Reading an antibody interface with the BclA C-terminal domain

The target is a BclA C-terminal domain-containing protein from the Bacillus cereus group: MNPATVQVADGNAVPLTFNSVINGTAISHTPGSTNITLAPNQTYYAFYEASSNLGFADQGTAILQLELNGSLLNGSQSEVNLSQTATNFPPDFTRLSLSSGAVFNTGAGTNTLTLVNASGHAIDVEGANINIIKLQ

The starting antibody Fv, numbered sequentially along each of VH and VL, is: VH: EVQLVESGGGLVQPGGSLRLSCAASGFTFSSYWMSWVRQAPGKGLEWVSLIHRNSDRIYYADSVKGRFTISRDNSKNTLYLQMNSLRAEDTAVYYCAREEKGDSNIGLDVWGQGTLVTVSS VL: DIQMTQSPSSLSASVGDRVTITCQASQDIGDFLNWYQQKPGKAPKLLIYDATTLQTGVPSRFSGSGSGTDFTFTISSLQPEDIATYYCQQDLSVEYTFGQGTKVEIK

This is the structural model for those sequences.
């Protein structure tokens, strides 16, 4: 979880500043790290939620996704678009909600899960949280 | 040691095609974003194209969109640029460059030596 | 796209002089600015990223400052090997854009 606002470059992962609840050893995360370590050969459900604005842009697209070892987990991408439809709209205070999830298997080796900005530009991310349940 | 080596440049007529290659060594190629950047003789740098580590996102400069195709083969540690419908203004030295992504944003930290493409009648 | 404007386009200075190059972005780009050095006949080399952070192995005479739209690159004491063209570049968003370059020569 990261309750603060953080700037995230395109292609970079969202840092998580603390752990709310971790049970067992199948899921581990060092606070402040972007990386969540998952046990090999398991099945997980992961769900995330965050709010974002477009950082320095007045309009455009914000995209977040889950990646396992740097590869997109199919179905985990979320997208919002802010189009400029009102000239008095202050973009600095407009935040859009992004959420998605995936069920996936881990492989035999190292398994690193990240929440990644895929927008094509830097975005401002606030309140990012990831919930992970080992299913088997 | 980290290395990028471009090849495939040469002389081509307007409307022609050329395929550039960039061979990577000394690092985990599949972990990096890769770009092509070009420099016309006596001119500045112009970014051309970018491909993500798994080819899941690809971007082009407007000046080359629809004519150039970037691709990569992670099993061969090689980046490619297919250039079609070449114009005189595409004459440049073409560099490949890598970009680290994850928890830092370092920019284009390693460049190849470049390969010259000349588009002339 | 985001336009990057460098000033000056060229300069001449003596060995030991302080050299300053400016770069202005057409919009607020935060700290998403990189500086590159390109020596004659060579590929560009990254010197500074995130506006102020020196790349590993880069001499401490090089520095960057600024945020938002106005950025400065400084060589505190110019050396003969610093003859090069210097480029700023934004990586806030694709498509990446470079400044037009600043050619630095020795008097």

Every structure and binding outcome here is computed, and none is measured.

Problem: VH W33 rests against target D10 and G11, and VL F32 against target A9, F56 and A122. How do VH W33F and VL F32N together alter recognition of the target?

Solution: Predicted recognition worsens, and the mutant has no reliable bound structure. Both replacements shrink an aromatic surface, which may loosen the fit, but their effects cannot be separated. The starting design remains the reference.

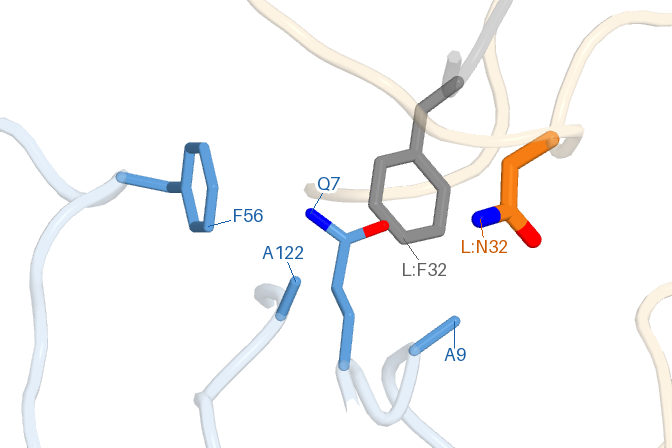
VL F32N is shown near target Q7, A9, F56 and A122, with the old side chain gray, the new one orange and target residues blue. Dashes in these pictures mark polar contacts in a single prediction; the discussion ignores those that don't recur across predictions.

Problem: VL V94, in CDR-L3, forms a backbone hydrogen bond with target G120. True or false: with VL V94T, the binder no longer binds as well as the reference.

Solution: False; it is predicted to bind better. Threonine keeps that bond and adds hydrogen bonds to target D10 and the G120 backbone. It has valine's branched shape but carries a hydroxyl, which probably suits these polar neighbours. Elsewhere, VH D56 no longer sits close to the like-charged target E67, and VL S93 eases away from target H121. This mutant becomes the reference.

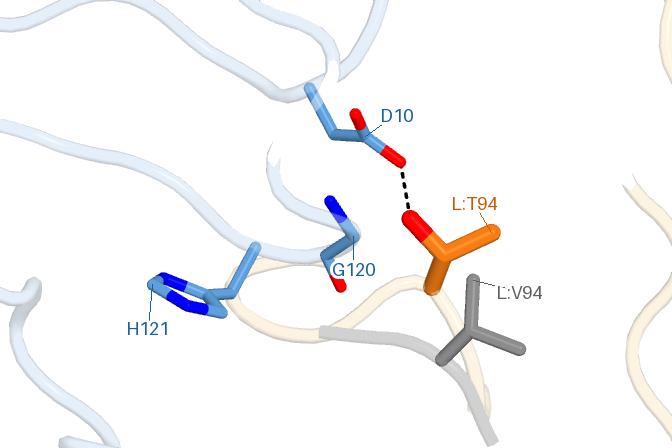
VL V94T is shown with target D10, G120 and H121.

Problem: VH R57 lies against target A118 and hydrogen-bonds to its backbone. VL D28 grazes target F56, and VL G30 has no stable contact. Can VH R57M with VL D28P and G30T be regarded as beneficial for engagement?

Solution: No, the combination is predicted to be severely detrimental, and no dependable binding mode emerges. Methionine cannot supply arginine's hydrogen bond, while adding proline and removing glycine could distort CDR-L1. Either might explain the loss. The reference stays.

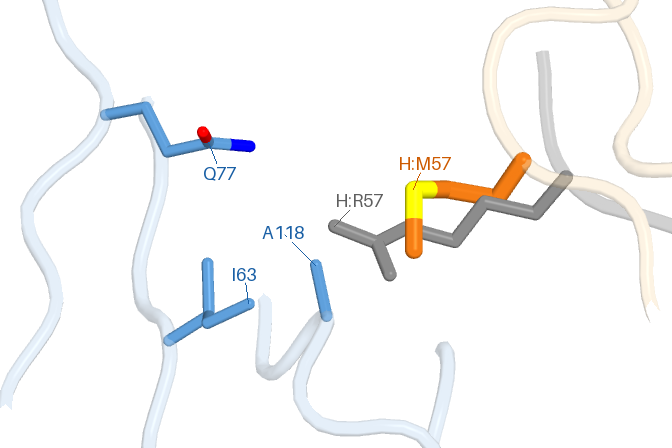
VH R57M is shown with target I63, Q77 and A118.

Problem: VH W33 covers target D10 and G11, while VH D103, in CDR-H3, leans on target T34. How do VH W33H and D103Y alter recognition?

Solution: Predicted recognition worsens greatly, with no trustworthy placement on the target, so both are discarded. Histidine, like phenylalanine earlier, offers a smaller surface than tryptophan, and tyrosine may crowd target T34. Neither is tested alone.

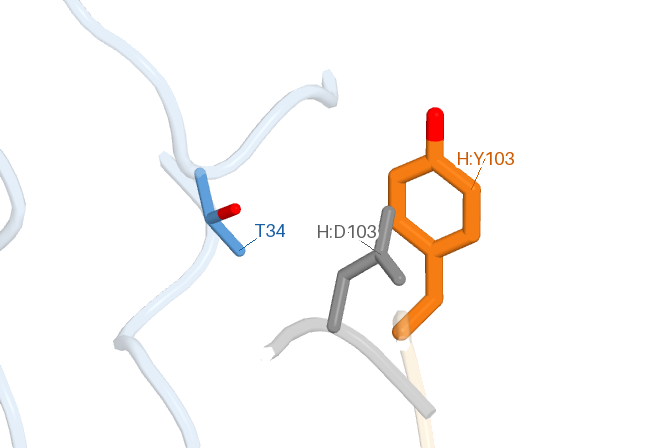
VH D103Y is shown near target T34, with the mutant laid onto the earlier design's pose.

Problem: VH S104 hydrogen-bonds through its backbone to target N12. True or false: with VH S104R, the binder no longer binds as well as the reference.

Solution: True, it is predicted to bind far less well, and its position becomes uncertain. Arginine has the same backbone groups, so the lost serine side chain or the added bulk and charge may disturb how the loop sits. The reference keeps serine.

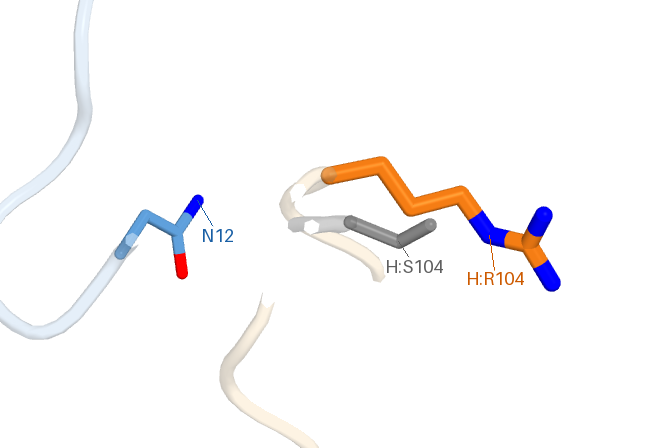
VH S104R is shown with target N12.

Problem: VH S104 bonds to target N12, VH N105 touches target A9, and VL T94 hydrogen-bonds to target D10 and G120. Can VH S104L and N105R with VL T94S be regarded as beneficial?

Solution: No, they are predicted to be strongly detrimental, leaving no credible complex. A larger residue at VH 104 again accompanies a large loss, which suggests limited room, although the other replacements may contribute. None is kept.

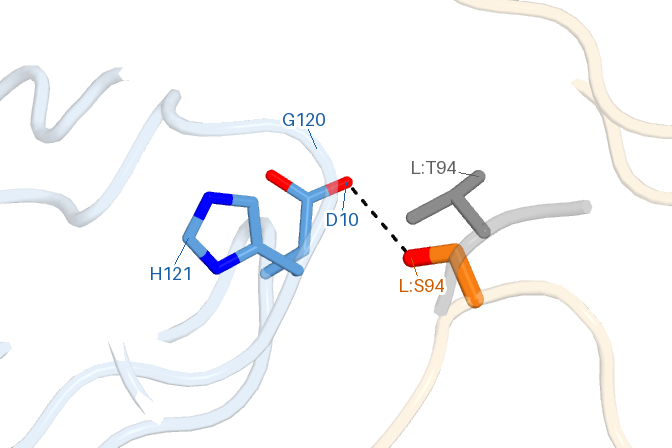
VL T94S is shown with target D10, G120 and H121.

Problem: In CDR-H2, VH R53 forms a salt bridge with target E67 and a hydrogen bond to the target G70 backbone, while VH Y59 lies against target G120. How do VH R53L and Y59S alter recognition?

Solution: Predicted recognition is essentially unchanged. Leucine only brushes target G70, and serine makes no lasting contact. The lost interactions seem dispensable here, perhaps because water competes well for the charged groups. The reference stands.

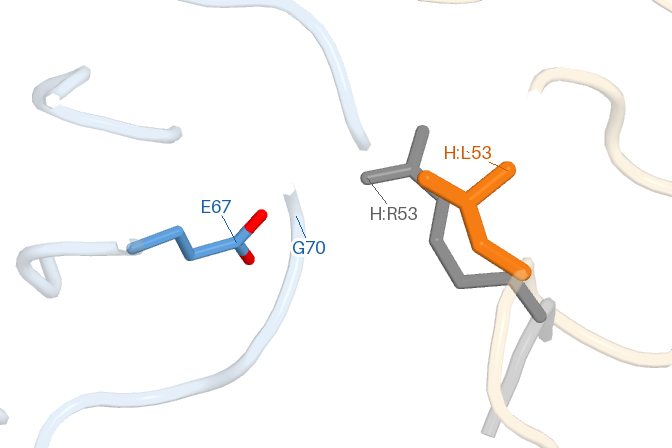
VH R53L is shown with target E67 and G70.

Problem: VL D28 only just reaches target F56, and VL T94 bonds to target D10 and G120. True or false: with VL D28E and T94S, the binder no longer binds as well as the reference.

Solution: False; predicted binding improves. Glutamate, one carbon longer, now settles against target F56. Serine keeps the D10 bond and the backbone pairing with G120, trading the extra G120 hydrogen bond for simple contact. Greater reach at VL 28 is a plausible cause, though it is not isolated. Both replacements enter the reference.

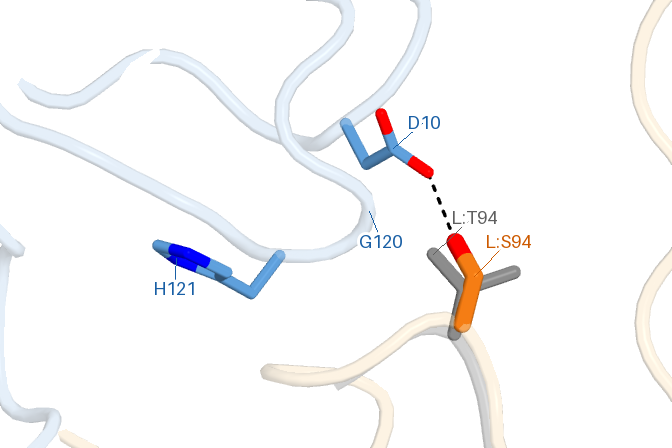
VL T94S is shown beside target D10, G120 and H121.

Problem: VL I29 makes marginal contact with target F56, and VL S94 bonds to target D10 and G120. Can VL I29L with S94N be regarded as beneficial?

Solution: No, the pair is predicted to be detrimental. Leucine remains marginal, and asparagine keeps the hydrogen bonds while also pressing on target D10. Nearby, VL F32 loses target F56 and gains target Q7. Either replacement may have nudged that ring out of a useful position. The reference is retained.

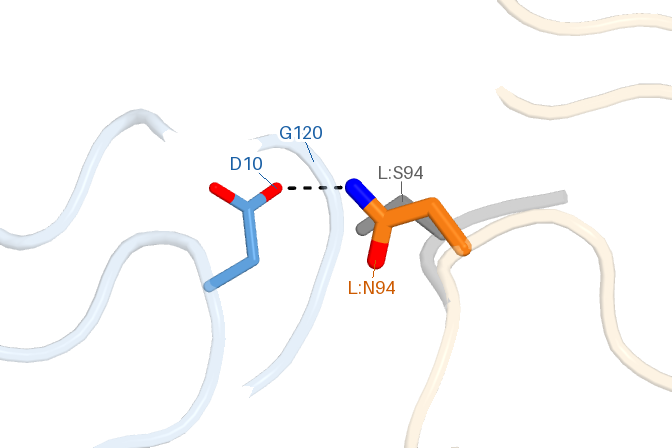
VL S94N is shown with target D10 and G120.

Problem: VL L92 touches target F56 and pairs with the target A122 backbone, VL S93 skims target G120 and H121, and VL S94 bonds to target D10 and G120. How do VL L92A, S93F and S94T alter recognition?

Solution: Predicted recognition improves. Alanine gives up target F56 but keeps the backbone bond, phenylalanine spreads across target F56, A57 and H121, and threonine restores the extra G120 hydrogen bond. Trimming VL 92 may make room for a ring that buries more surface, though credit belongs to the set. VH D103 also gains contact with target T34, while VH N54 loses its bond to target G70. This mutant is the new reference.

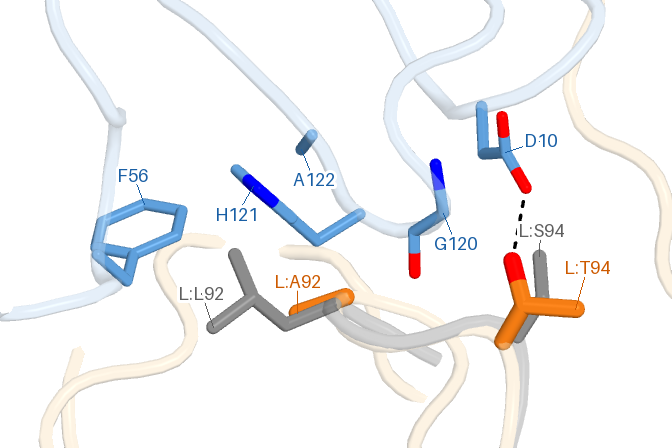
VL S94T and L92A are shown with target D10, F56, G120, H121 and A122.

Problem: VH R53 makes its salt bridge with target E67, and the VH G102 backbone bonds to target N12 and A13. True or false: with VH R53K and G102S, the binder no longer binds as well as the reference.

Solution: True, it is predicted to bind less well. Lysine loses the salt bridge despite its charge and only grazes target G70. Serine keeps the A13 bond but loses N12. Since the bridge was lost earlier at no apparent cost, removing the flexible glycine is the likelier cause. Neither replacement is adopted.

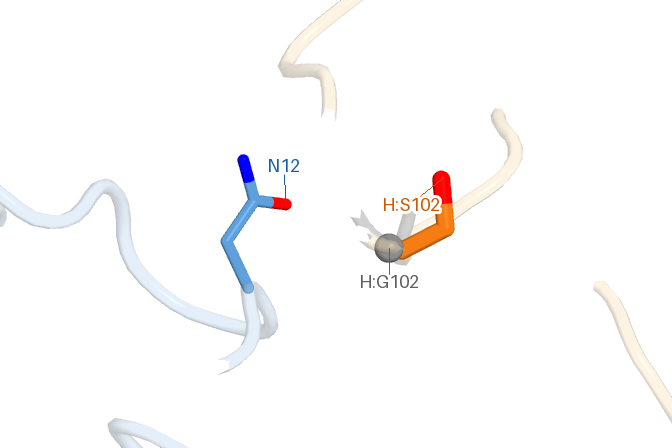
VH G102S is shown with target N12.

Problem: VL I29 lightly touches target F56, while VL F93 covers target F56, A57 and H121. Can VL I29S with F93L be regarded as beneficial?

Solution: No, the predicted effect is detrimental. Serine still brushes target F56, but leucine retains only H121. It probably lacks the breadth to span this patch, and losing isoleucine may also weaken support for CDR-L1. The reference holds.

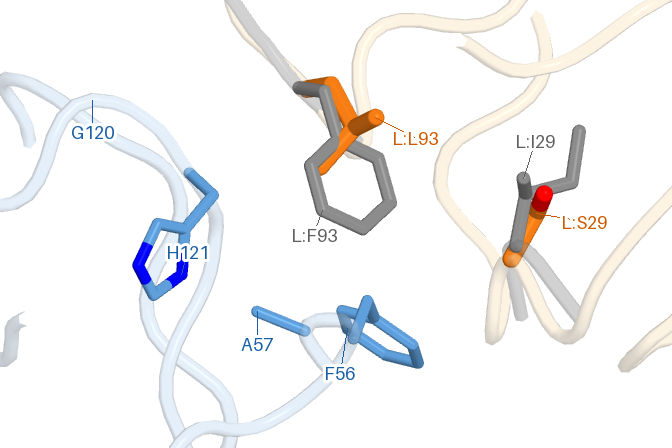
VL F93L and I29S are shown with target F56, A57, G120 and H121.

Problem: VH G102 bonds to target N12 and A13, VL F93 lies over target F56, A57 and H121, and VL T94 engages target D10 and G120. How do VH G102Y with VL F93Y and T94S alter recognition?

Solution: Predicted recognition worsens. VH Y102 keeps its backbone bonds and reaches target V116. VL Y93 bonds to the target F56 backbone but leaves A57, and VL S94 holds G120 only by backbone pairing. VH N54 regains target G70, but VH R53, VH D103 and VL Q27 lose their links to target E67, T34 and F56, respectively. These scattered changes suggest a shifted fit without identifying one cause. The reference is unchanged.

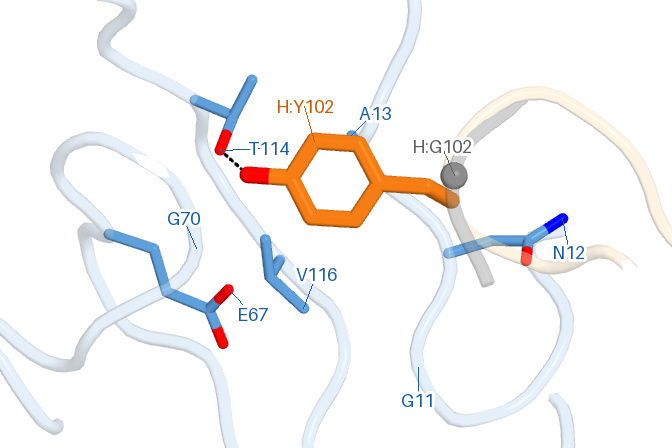
VH G102Y is shown with target G11, N12, A13 and V116 among its surroundings.

Problem: VH G102 bonds to target N12 and A13, and VL F32 nestles among target Q7, A9, F56 and A122. True or false: with VH G102Q and VL F32R, the binder no longer binds as well as the reference.

Solution: True, predicted binding is far poorer, with no convincing bound arrangement. Arginine brings charge into a largely nonpolar patch, and glutamine may restrict CDR-H3. Both are dropped.

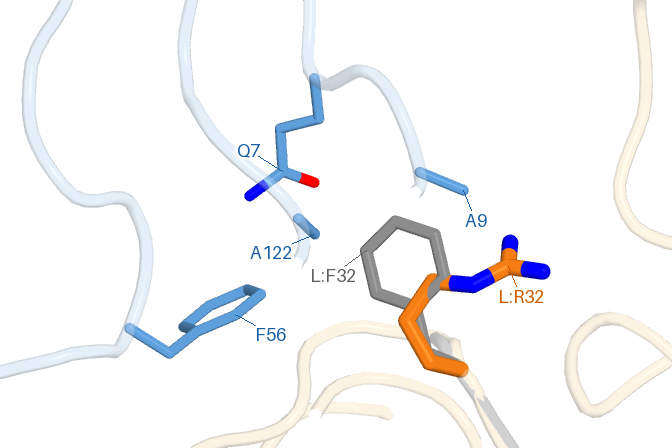
VL F32R is shown near target Q7, A9, F56 and A122, with the mutant laid onto the earlier design's pose.

The best design carries VL D28E, L92A, S93F and V94T, with VH unchanged. It is predicted to bind far better than the start, with moderate confidence in the modelled interface. Its sequence is: VH: EVQLVESGGGLVQPGGSLRLSCAASGFTFSSYWMSWVRQAPGKGLEWVSLIHRNSDRIYYADSVKGRFTISRDNSKNTLYLQMNSLRAEDTAVYYCAREEKGDSNIGLDVWGQGTLVTVSS VL: DIQMTQSPSSLSASVGDRVTITCQASQEIGDFLNWYQQKPGKAPKLLIYDATTLQTGVPSRFSGSGSGTDFTFTISSLQPEDIATYYCQQDAFTEYTFGQGTKVEIK

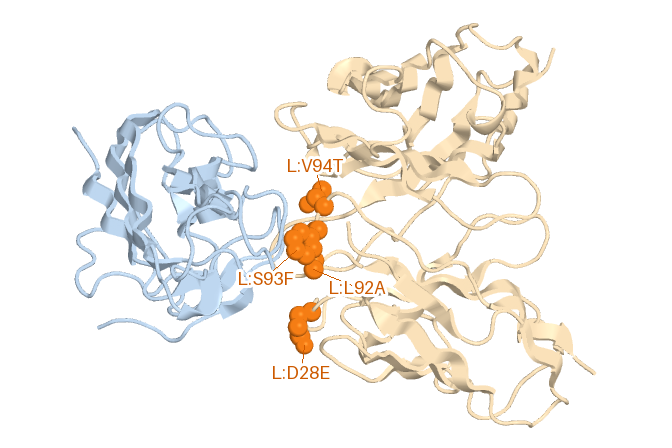
The whole final complex is shown with the target pale blue, the binder pale orange and side chains that differ from the start as orange spheres.

For this target, the predictions favor broad, nonpolar cover around target F56: phenylalanines at VL 32 and 93, with a small residue at VL 92 and glutamate's reach at VL 28. They favor a small hydroxyl-bearing side chain, threonine or serine, at VL 94 between target D10 and G120. Along the target loop from A9 to A13, they favor keeping VH W33 and the CDR-H3 backbone bonds made by VH G102 and S104. VH R57 is worth retaining beside target A118, whereas the salt bridge to target E67 appears less important.

The clearest thing to avoid is arginine at VH 104, and probably bulk there in general. Adding a side chain at VH 102, shrinking VH W33, or replacing VL I29 or F32 also accompanies poorer predicted binding, though only in combined mutants, so those cautions are less certain.